Researcher: The surface this nanobody covers on a Pseudomonas resolvase is made of a helix, a neighbouring strand and part of a second helix.

The target sequence is: MTATIAYVRVSTDDQTTEAQRHAISQRFNVSEWFSDEATSGATKALQREGFKALHAYARKGDTVVVAAIDRLGRDTIDVLETVEALKAKGVTVVSMREGVAADRKLTQFRPLC

The starting nanobody is: QVQLAESGGGLVQAGGSLRLSCAASGRIDRIDYMGWFRQAPGKERDFVAGIDGSSGSTYYADSVKGRFTITRDNYKNTLYLQMDSLKPEDTAVYYCKGIVTINSYYRSRTVWGQGTLVTVSS

How do they meet?

Modeller: CDR1 and CDR2 sit against the target helix carrying Glu18, Arg21 and His22, while CDR3 pairs with the target backbone from Ser31 to Ser35. Every structure and binding change here is computed, not measured. Numbering runs sequentially along each chain, without an antibody scheme.

Researcher: The first mutant is Y59R in CDR2, where the binder's Tyr59 rests against target His22. Does it retain, exceed or fall short of the starting design's binding?

Modeller: It is predicted to fall short. No reliable bound arrangement emerges, perhaps because a flexible, charged arginine is a poor substitute for a ring against histidine.

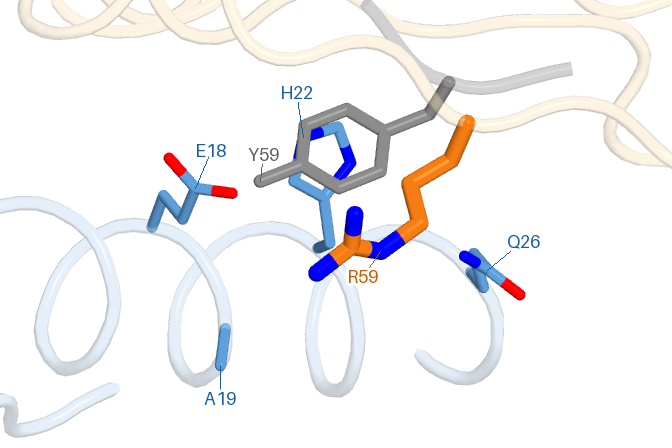
Y59R is shown with target Glu18, Ala19, His22 and Gln26, with the old side chain gray, the new one orange and target residues blue. Here and below, any dashes link polar atoms that lie close in one sampled model; a bond that most other predictions lack is treated as absent in the text.

Researcher: Would Y59E, an acid in place of that same ring on His22, be a gain or a loss?

Modeller: A predicted loss, again with an uncertain placement. Since both charges do worse, this spot probably prefers uncharged packing.

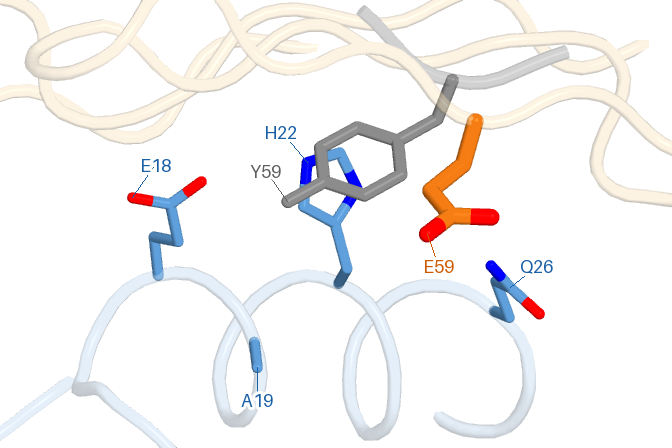
Y59E is shown with target Glu18, Ala19, His22 and Gln26.

Researcher: Next come S54Y, S57K, Y59N and R107N. Binder Ser54 has no steady contact, Ser57 hydrogen-bonds to target Glu18, and Tyr59 meets His22. Binder Arg107 forms a salt bridge with target Glu32 and lies against Phe34 and Tyr57. What happens to binding?

Modeller: Predicted binding weakens, and the nanobody has no clear position. Lost packing at 59 or 107 could contribute, but the replacements cannot be separated.

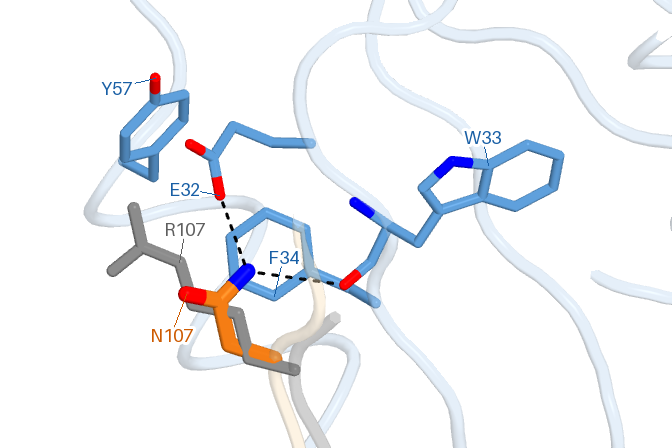
R107N is shown with target Glu32, Trp33, Phe34 and Tyr57.

Researcher: D52P replaces binder Asp52, which bridges to target Arg21 but presses against the like-charged Glu18. Does this mutant hold on more tightly?

Modeller: Seemingly yes, by prediction, and it becomes the best design so far. Pro52 lies against Glu18 without a charge, plausibly relieving repulsion. Binder Asp32 now bridges to Arg21, Tyr33 packs against His22 and Ser54 bonds to target Asp14, while Ser57 lets go of Glu18.

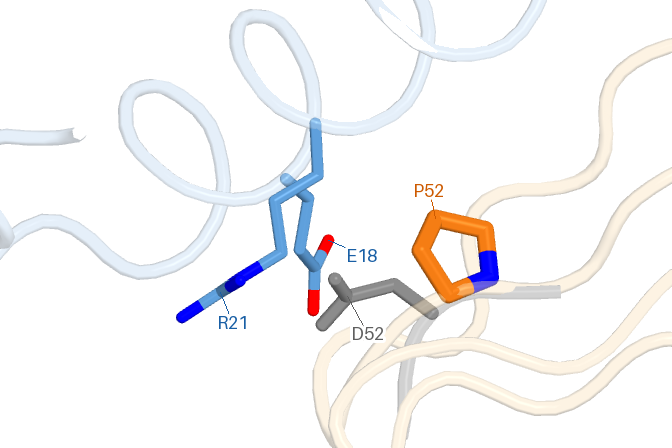
D52P is shown with target Glu18 and Arg21.

Researcher: With Pro52 kept, consider S108T. Binder Ser108 lies against target Trp33, and their backbones hydrogen-bond. Does the mutant match, exceed or fall short of the best design so far?

Modeller: It falls far short in the prediction, with no dependable complex. Threonine adds only a methyl group, so there may be little room for branching beside the paired backbones.

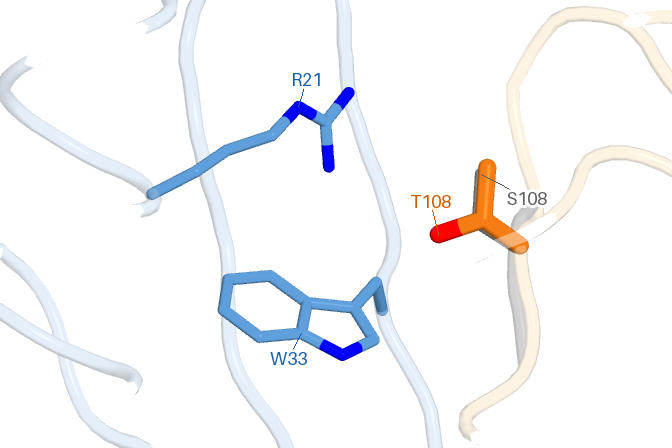
S108T is shown with target Arg21 and Trp33.

Researcher: Take S57E, Y59G, I99L and R109K. Binder Ser57 grazes target Gln15, Tyr59 meets His22, Ile99 meets Trp33, and Arg109 bridges to Glu32. A gain or a loss?

Modeller: A large predicted loss, leaving no trustworthy contacts to read. Removing the ring at 59 is one suspect among the four.

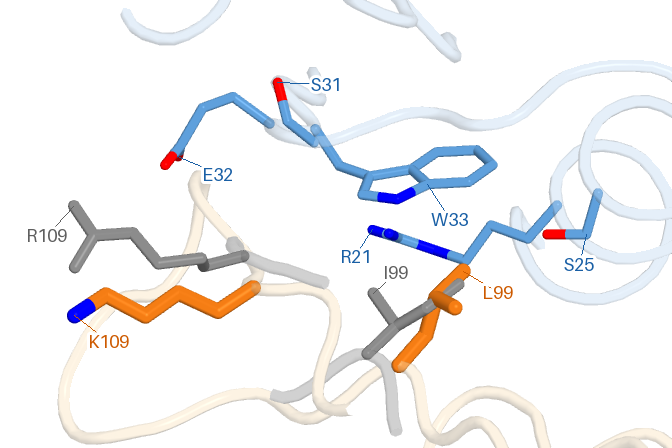
I99L and R109K are shown with target Arg21, Ser25, Ser31, Glu32 and Trp33.

Researcher: What do S54G, S57G, S108M and R109E do to binding? Binder Ser54 bonds to target Asp14 and Glu18, Ser57 brushes Gln15, Ser108 pairs with Trp33, and Arg109 with Glu32.

Modeller: They weaken predicted binding sharply, and the docking is uncertain. Methionine may crowd the strand, and the new acid may repel target Glu32, though neither is isolated here.

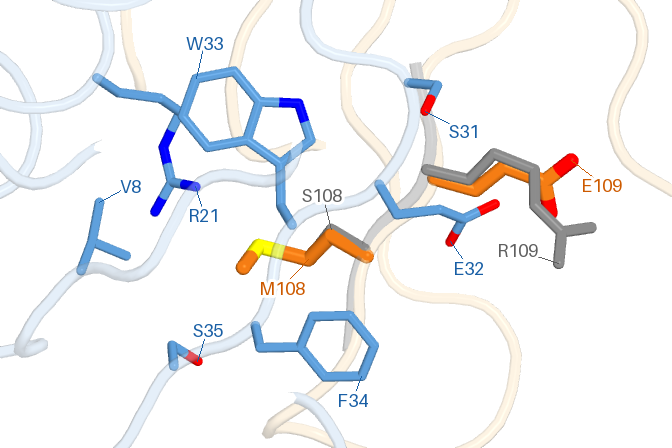
S108M and R109E are shown with target residues including Ser31, Glu32, Trp33 and Phe34.

Researcher: P52K puts a positive charge where binder Pro52 touches target Glu18. Is the grip tighter?

Modeller: Seemingly not; the modelled grip loosens greatly, with no settled binding mode. An opposite charge looks attractive, but target Arg21 is also nearby and may repel lysine.

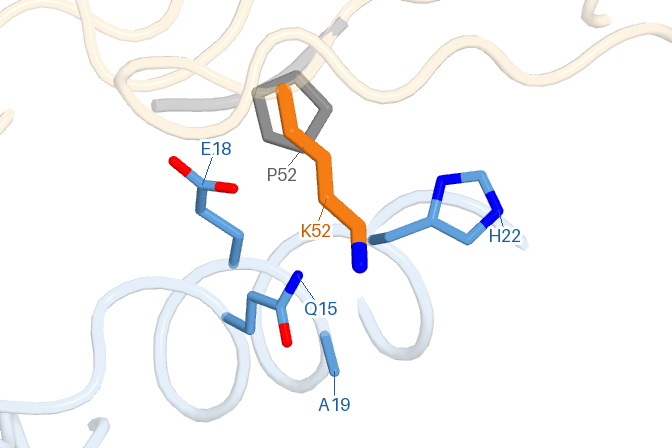
P52K is shown with target Gln15, Glu18, Ala19 and His22.

Researcher: Now Y33N, R107I, R109N and T110H. Binder Tyr33 rests on target His22, both arginines bridge to Glu32, and Thr110 hydrogen-bonds with Val30, Ser31 and Trp33. Does binding hold, rise or fall short?

Modeller: It is predicted to fall far short, and the new contacts are unclear. Losing both salt bridges along with the threonine hydroxyl could undermine the strand pairing.

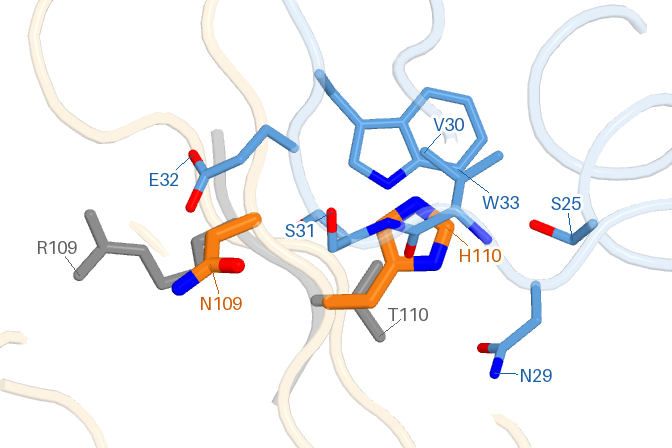
T110H and R109N, laid onto the earlier design's pose, are shown with target residues including Val30, Ser31, Glu32 and Trp33.

Researcher: Would P52R with Y106R be a gain or a loss? Binder Pro52 touches target Glu18, while Tyr106 pairs with the Ser35 backbone and covers Glu49, Gly50 and Ala53.

Modeller: A large computed loss, without a convincing complex. Arginine at 52 may share lysine's problem, so the cost of removing Tyr106 remains unknown.

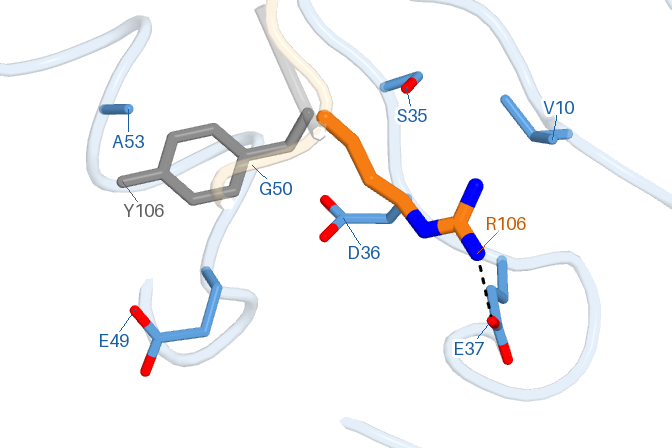
Y106R is shown with target residues including Ser35, Glu49, Gly50 and Ala53.

Researcher: R109S and T110D replace the binder arginine on target Glu32 and the threonine bonded to Val30, Ser31 and Trp33. What do they do to binding?

Modeller: They weaken it in the prediction. Ser109 hydrogen-bonds to Glu32, but Asp110 keeps only the Trp33 bond. The missing links to the target backbone are a likely cause.

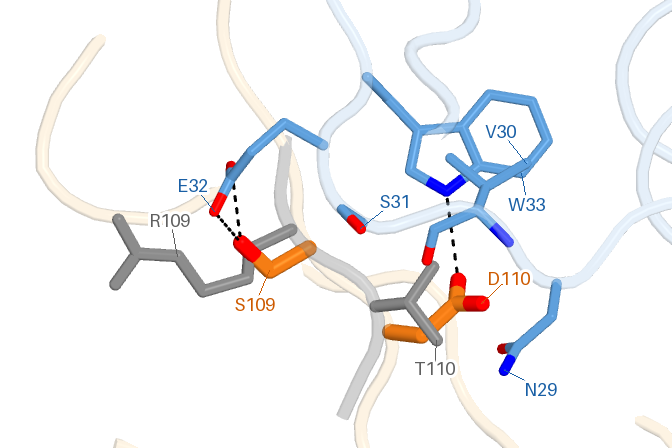
T110D and R109S are shown with target Asn29, Val30, Ser31, Glu32 and Trp33.

Researcher: P52L and R109T change the proline against target Glu18 and the arginine bridging to Glu32. Does this mutant hold on more tightly?

Modeller: Seemingly yes, by a large predicted margin, and both carry forward. Leu52 reaches target Ala19 as well as Glu18, and Thr109 hydrogen-bonds to Glu32 and the Ser31 backbone. Wider nonpolar packing, the added backbone bond or both may outweigh losing the salt bridge and the contacts with target Asp14 and Ala53.

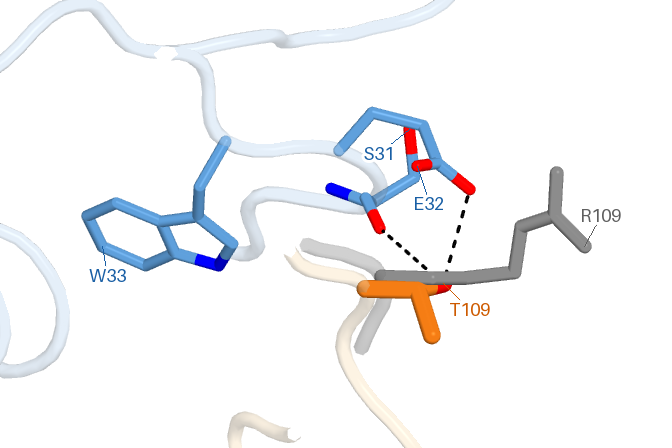
R109T is shown with target Ser31, Glu32 and Trp33.

Researcher: Consider D32E, M34Q, L52D and S104N. Binder Asp32 leans on target Arg21 and Leu52 on Glu18 and Ala19, while Met34 and Ser104 make no lasting contact. Does this match, exceed or fall short of the best design so far?

Modeller: Its predicted binding falls far short. The binder's new Glu32 bridges to Arg21, but Asp52 gives up Ala19 and returns a negative charge beside Glu18, which probably hurts. Binder Ile99 also leaves Arg21, and Ser54 loses its backbone bond to Glu18 as Ser55 gains a bond there.

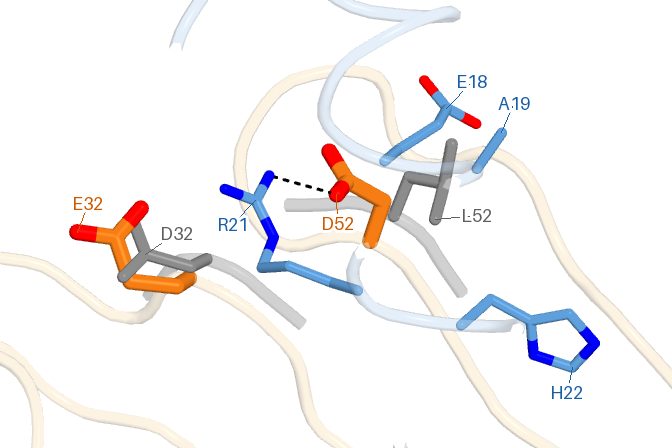
L52D and D32E are shown with target Glu18, Ala19, Arg21 and His22.

Researcher: Would R30K, N103G, S104P and Y105P be a gain or a loss? Binder Tyr105 just skims target Ser35, and the other three have no steady partner.

Modeller: A predicted gain, and all four are kept. Lys30 forms a salt bridge with target Glu18 and binder Tyr106 regains Ala53, although Asp32 now sits near Glu18's like charge. Residues 103 to 105 add no contacts, so any help from them might come through loop shape.

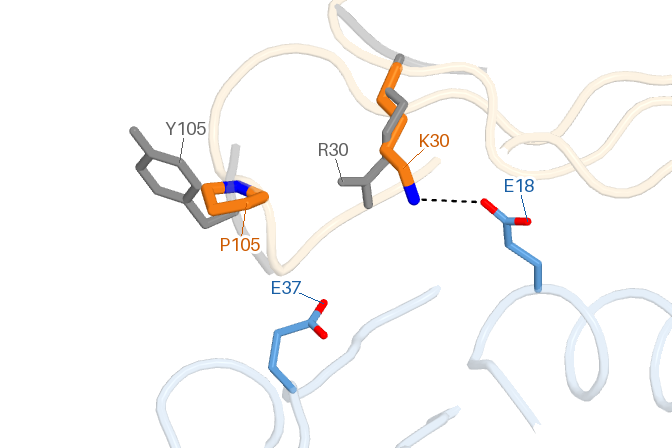
R30K and Y105P are shown with target Glu18 and Glu37.

Researcher: What do Y59L and K97Y do to binding? Binder Tyr59 rests on target His22, and Lys97 hydrogen-bonds to Ser25.

Modeller: They weaken modelled binding. Leu59 still touches His22, and Tyr97 both bonds to and lies against Ser25. Binder Leu52 loses Ala19 while Ser54 gains Asp14, but these contacts do not clearly explain the decline.

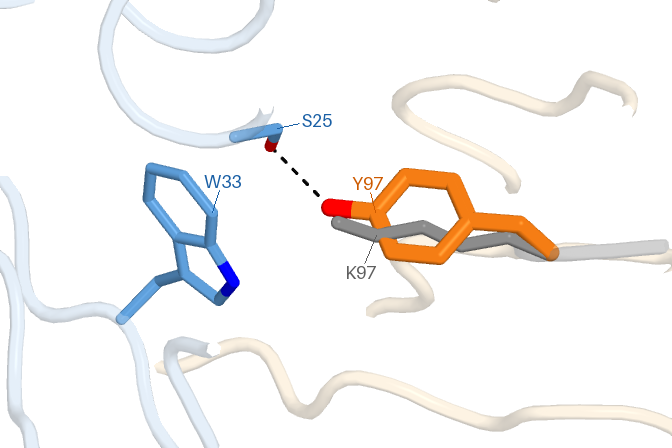
K97Y is shown with target Ser25 and Trp33.

Researcher: Next are K30R, D32E, S57K and P105Y. Binder Lys30 bridges to target Glu18, Asp32 lies on Arg21 near Glu18, Ser57 has no steady contact, and Pro105 grazes Ser35. Is the hold tighter?

Modeller: Seemingly not; the predicted grip stays similar, so none is kept. Arg30 preserves the bridge, the longer acid keeps the same neighbours, Lys57 finds no partner, and Tyr105 meets target Glu37. Conserving the charges at 30 and 32 may be enough here.

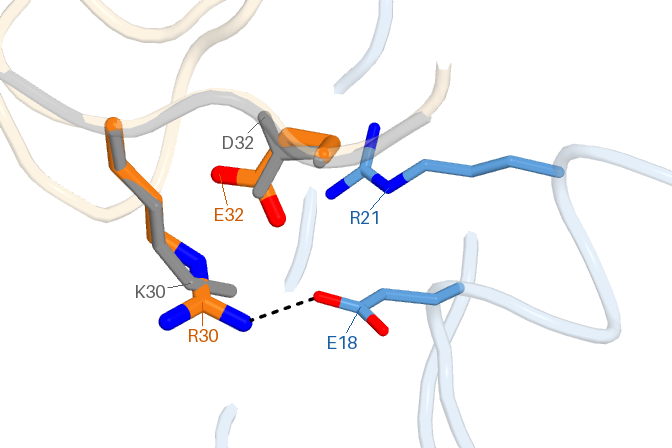
D32E and K30R are shown with target Glu18 and Arg21.

Researcher: S108E replaces the binder serine paired with target Trp33. Does it retain, exceed or fall short of the current binding?

Modeller: It is predicted to fall far short, with no reliable placement. As with threonine and the methionine-containing mutant, a side chain larger than serine seems not to fit.

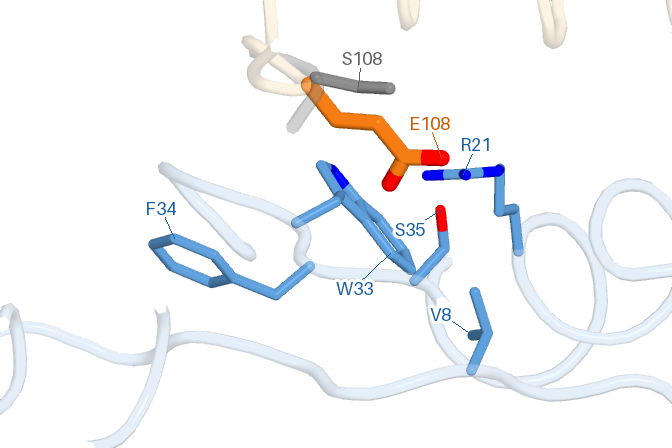
S108E, laid onto the earlier design's pose, is shown with target Val8, Arg21, Trp33, Phe34 and Ser35.

Researcher: Take L52D, G103T, P104S and T109R. Binder Leu52 covers target Glu18 and Ala19, Thr109 bonds to Ser31 and Glu32, and Gly103 and Pro104 have no stable contact. A gain or a loss?

Modeller: A large predicted loss, despite salt bridges from Asp52 to Arg21 and Arg109 to Glu32. Like charges meet at Glu18, the bond from 109 to Ser31 goes, and binder Tyr33 leaves His22. The bridges apparently cannot make up for those changes.

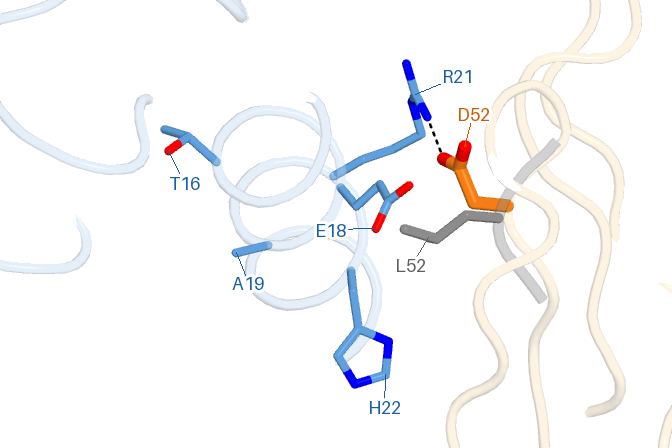
L52D is shown with target Thr16, Glu18, Ala19, Arg21 and His22.

Researcher: What do I31L, Y33H, G53W and R107S do to binding? Binder Ile31 brushes target Glu18, Tyr33 holds His22, the Gly53 backbone bonds to Glu18, and Arg107 spans Glu32, Phe34 and Tyr57.

Modeller: They greatly weaken computed binding, leaving the arrangement uncertain. Tryptophan may crowd Glu18, and serine probably lacks arginine's reach, but no single replacement can be blamed.

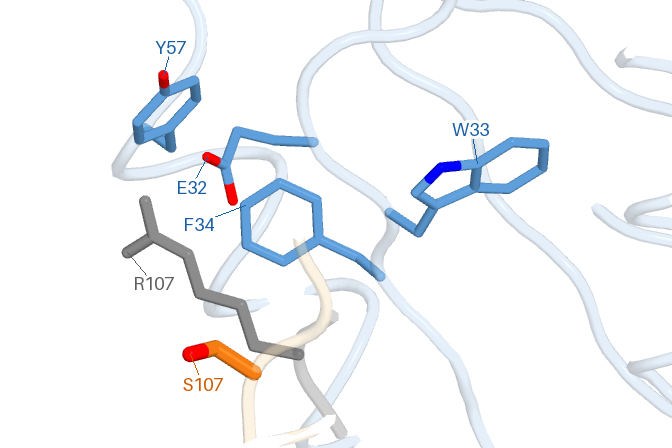
R107S, laid onto the earlier design's pose, is shown with target Glu32, Trp33, Phe34 and Tyr57.

Researcher: Which design is best overall?

Modeller: The one carrying R30K, D52L, N103G, S104P, Y105P and R109T. It is predicted to bind far better than the start, with a confidently modelled interface.

Its sequence is: QVQLAESGGGLVQAGGSLRLSCAASGRIDKIDYMGWFRQAPGKERDFVAGILGSSGSTYYADSVKGRFTITRDNYKNTLYLQMDSLKPEDTAVYYCKGIVTIGPPYRSTTVWGQGTLVTVSS

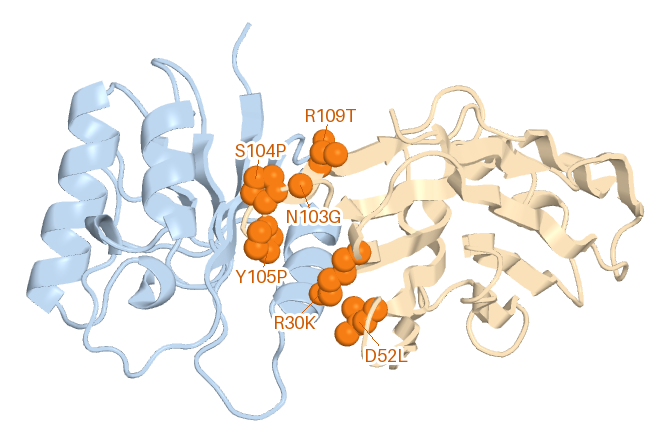
The whole final complex is shown with the target pale blue, the binder pale orange and side chains that differ from the start as orange spheres.

Researcher: What does this target want from a binder?

Modeller: Along the first helix, the predictions favor a nonpolar residue at binder position 52, with leucine reaching target Glu18 and Ala19. Glu18's charge is met by lysine or arginine at 30 and by hydrogen bonds from Gly53 and Ser54. Binder Tyr33, Phe47 and Tyr59 surround target His22 with aromatic rings.

Along the strand, they favor backbone pairing through binder Tyr106, Ser108 and Thr110, with a small serine at 108 and threonine hydroxyls at 109 and 110. Binder Arg107 supplies both charge and packing against target Glu32, Phe34 and Tyr57.

The clearest things to avoid, each supported by single replacements, are a charge of either sign at 52 or 59 and extra bulk at 108. The other preferences rest on modelled contacts and combined replacements, so they are less certain.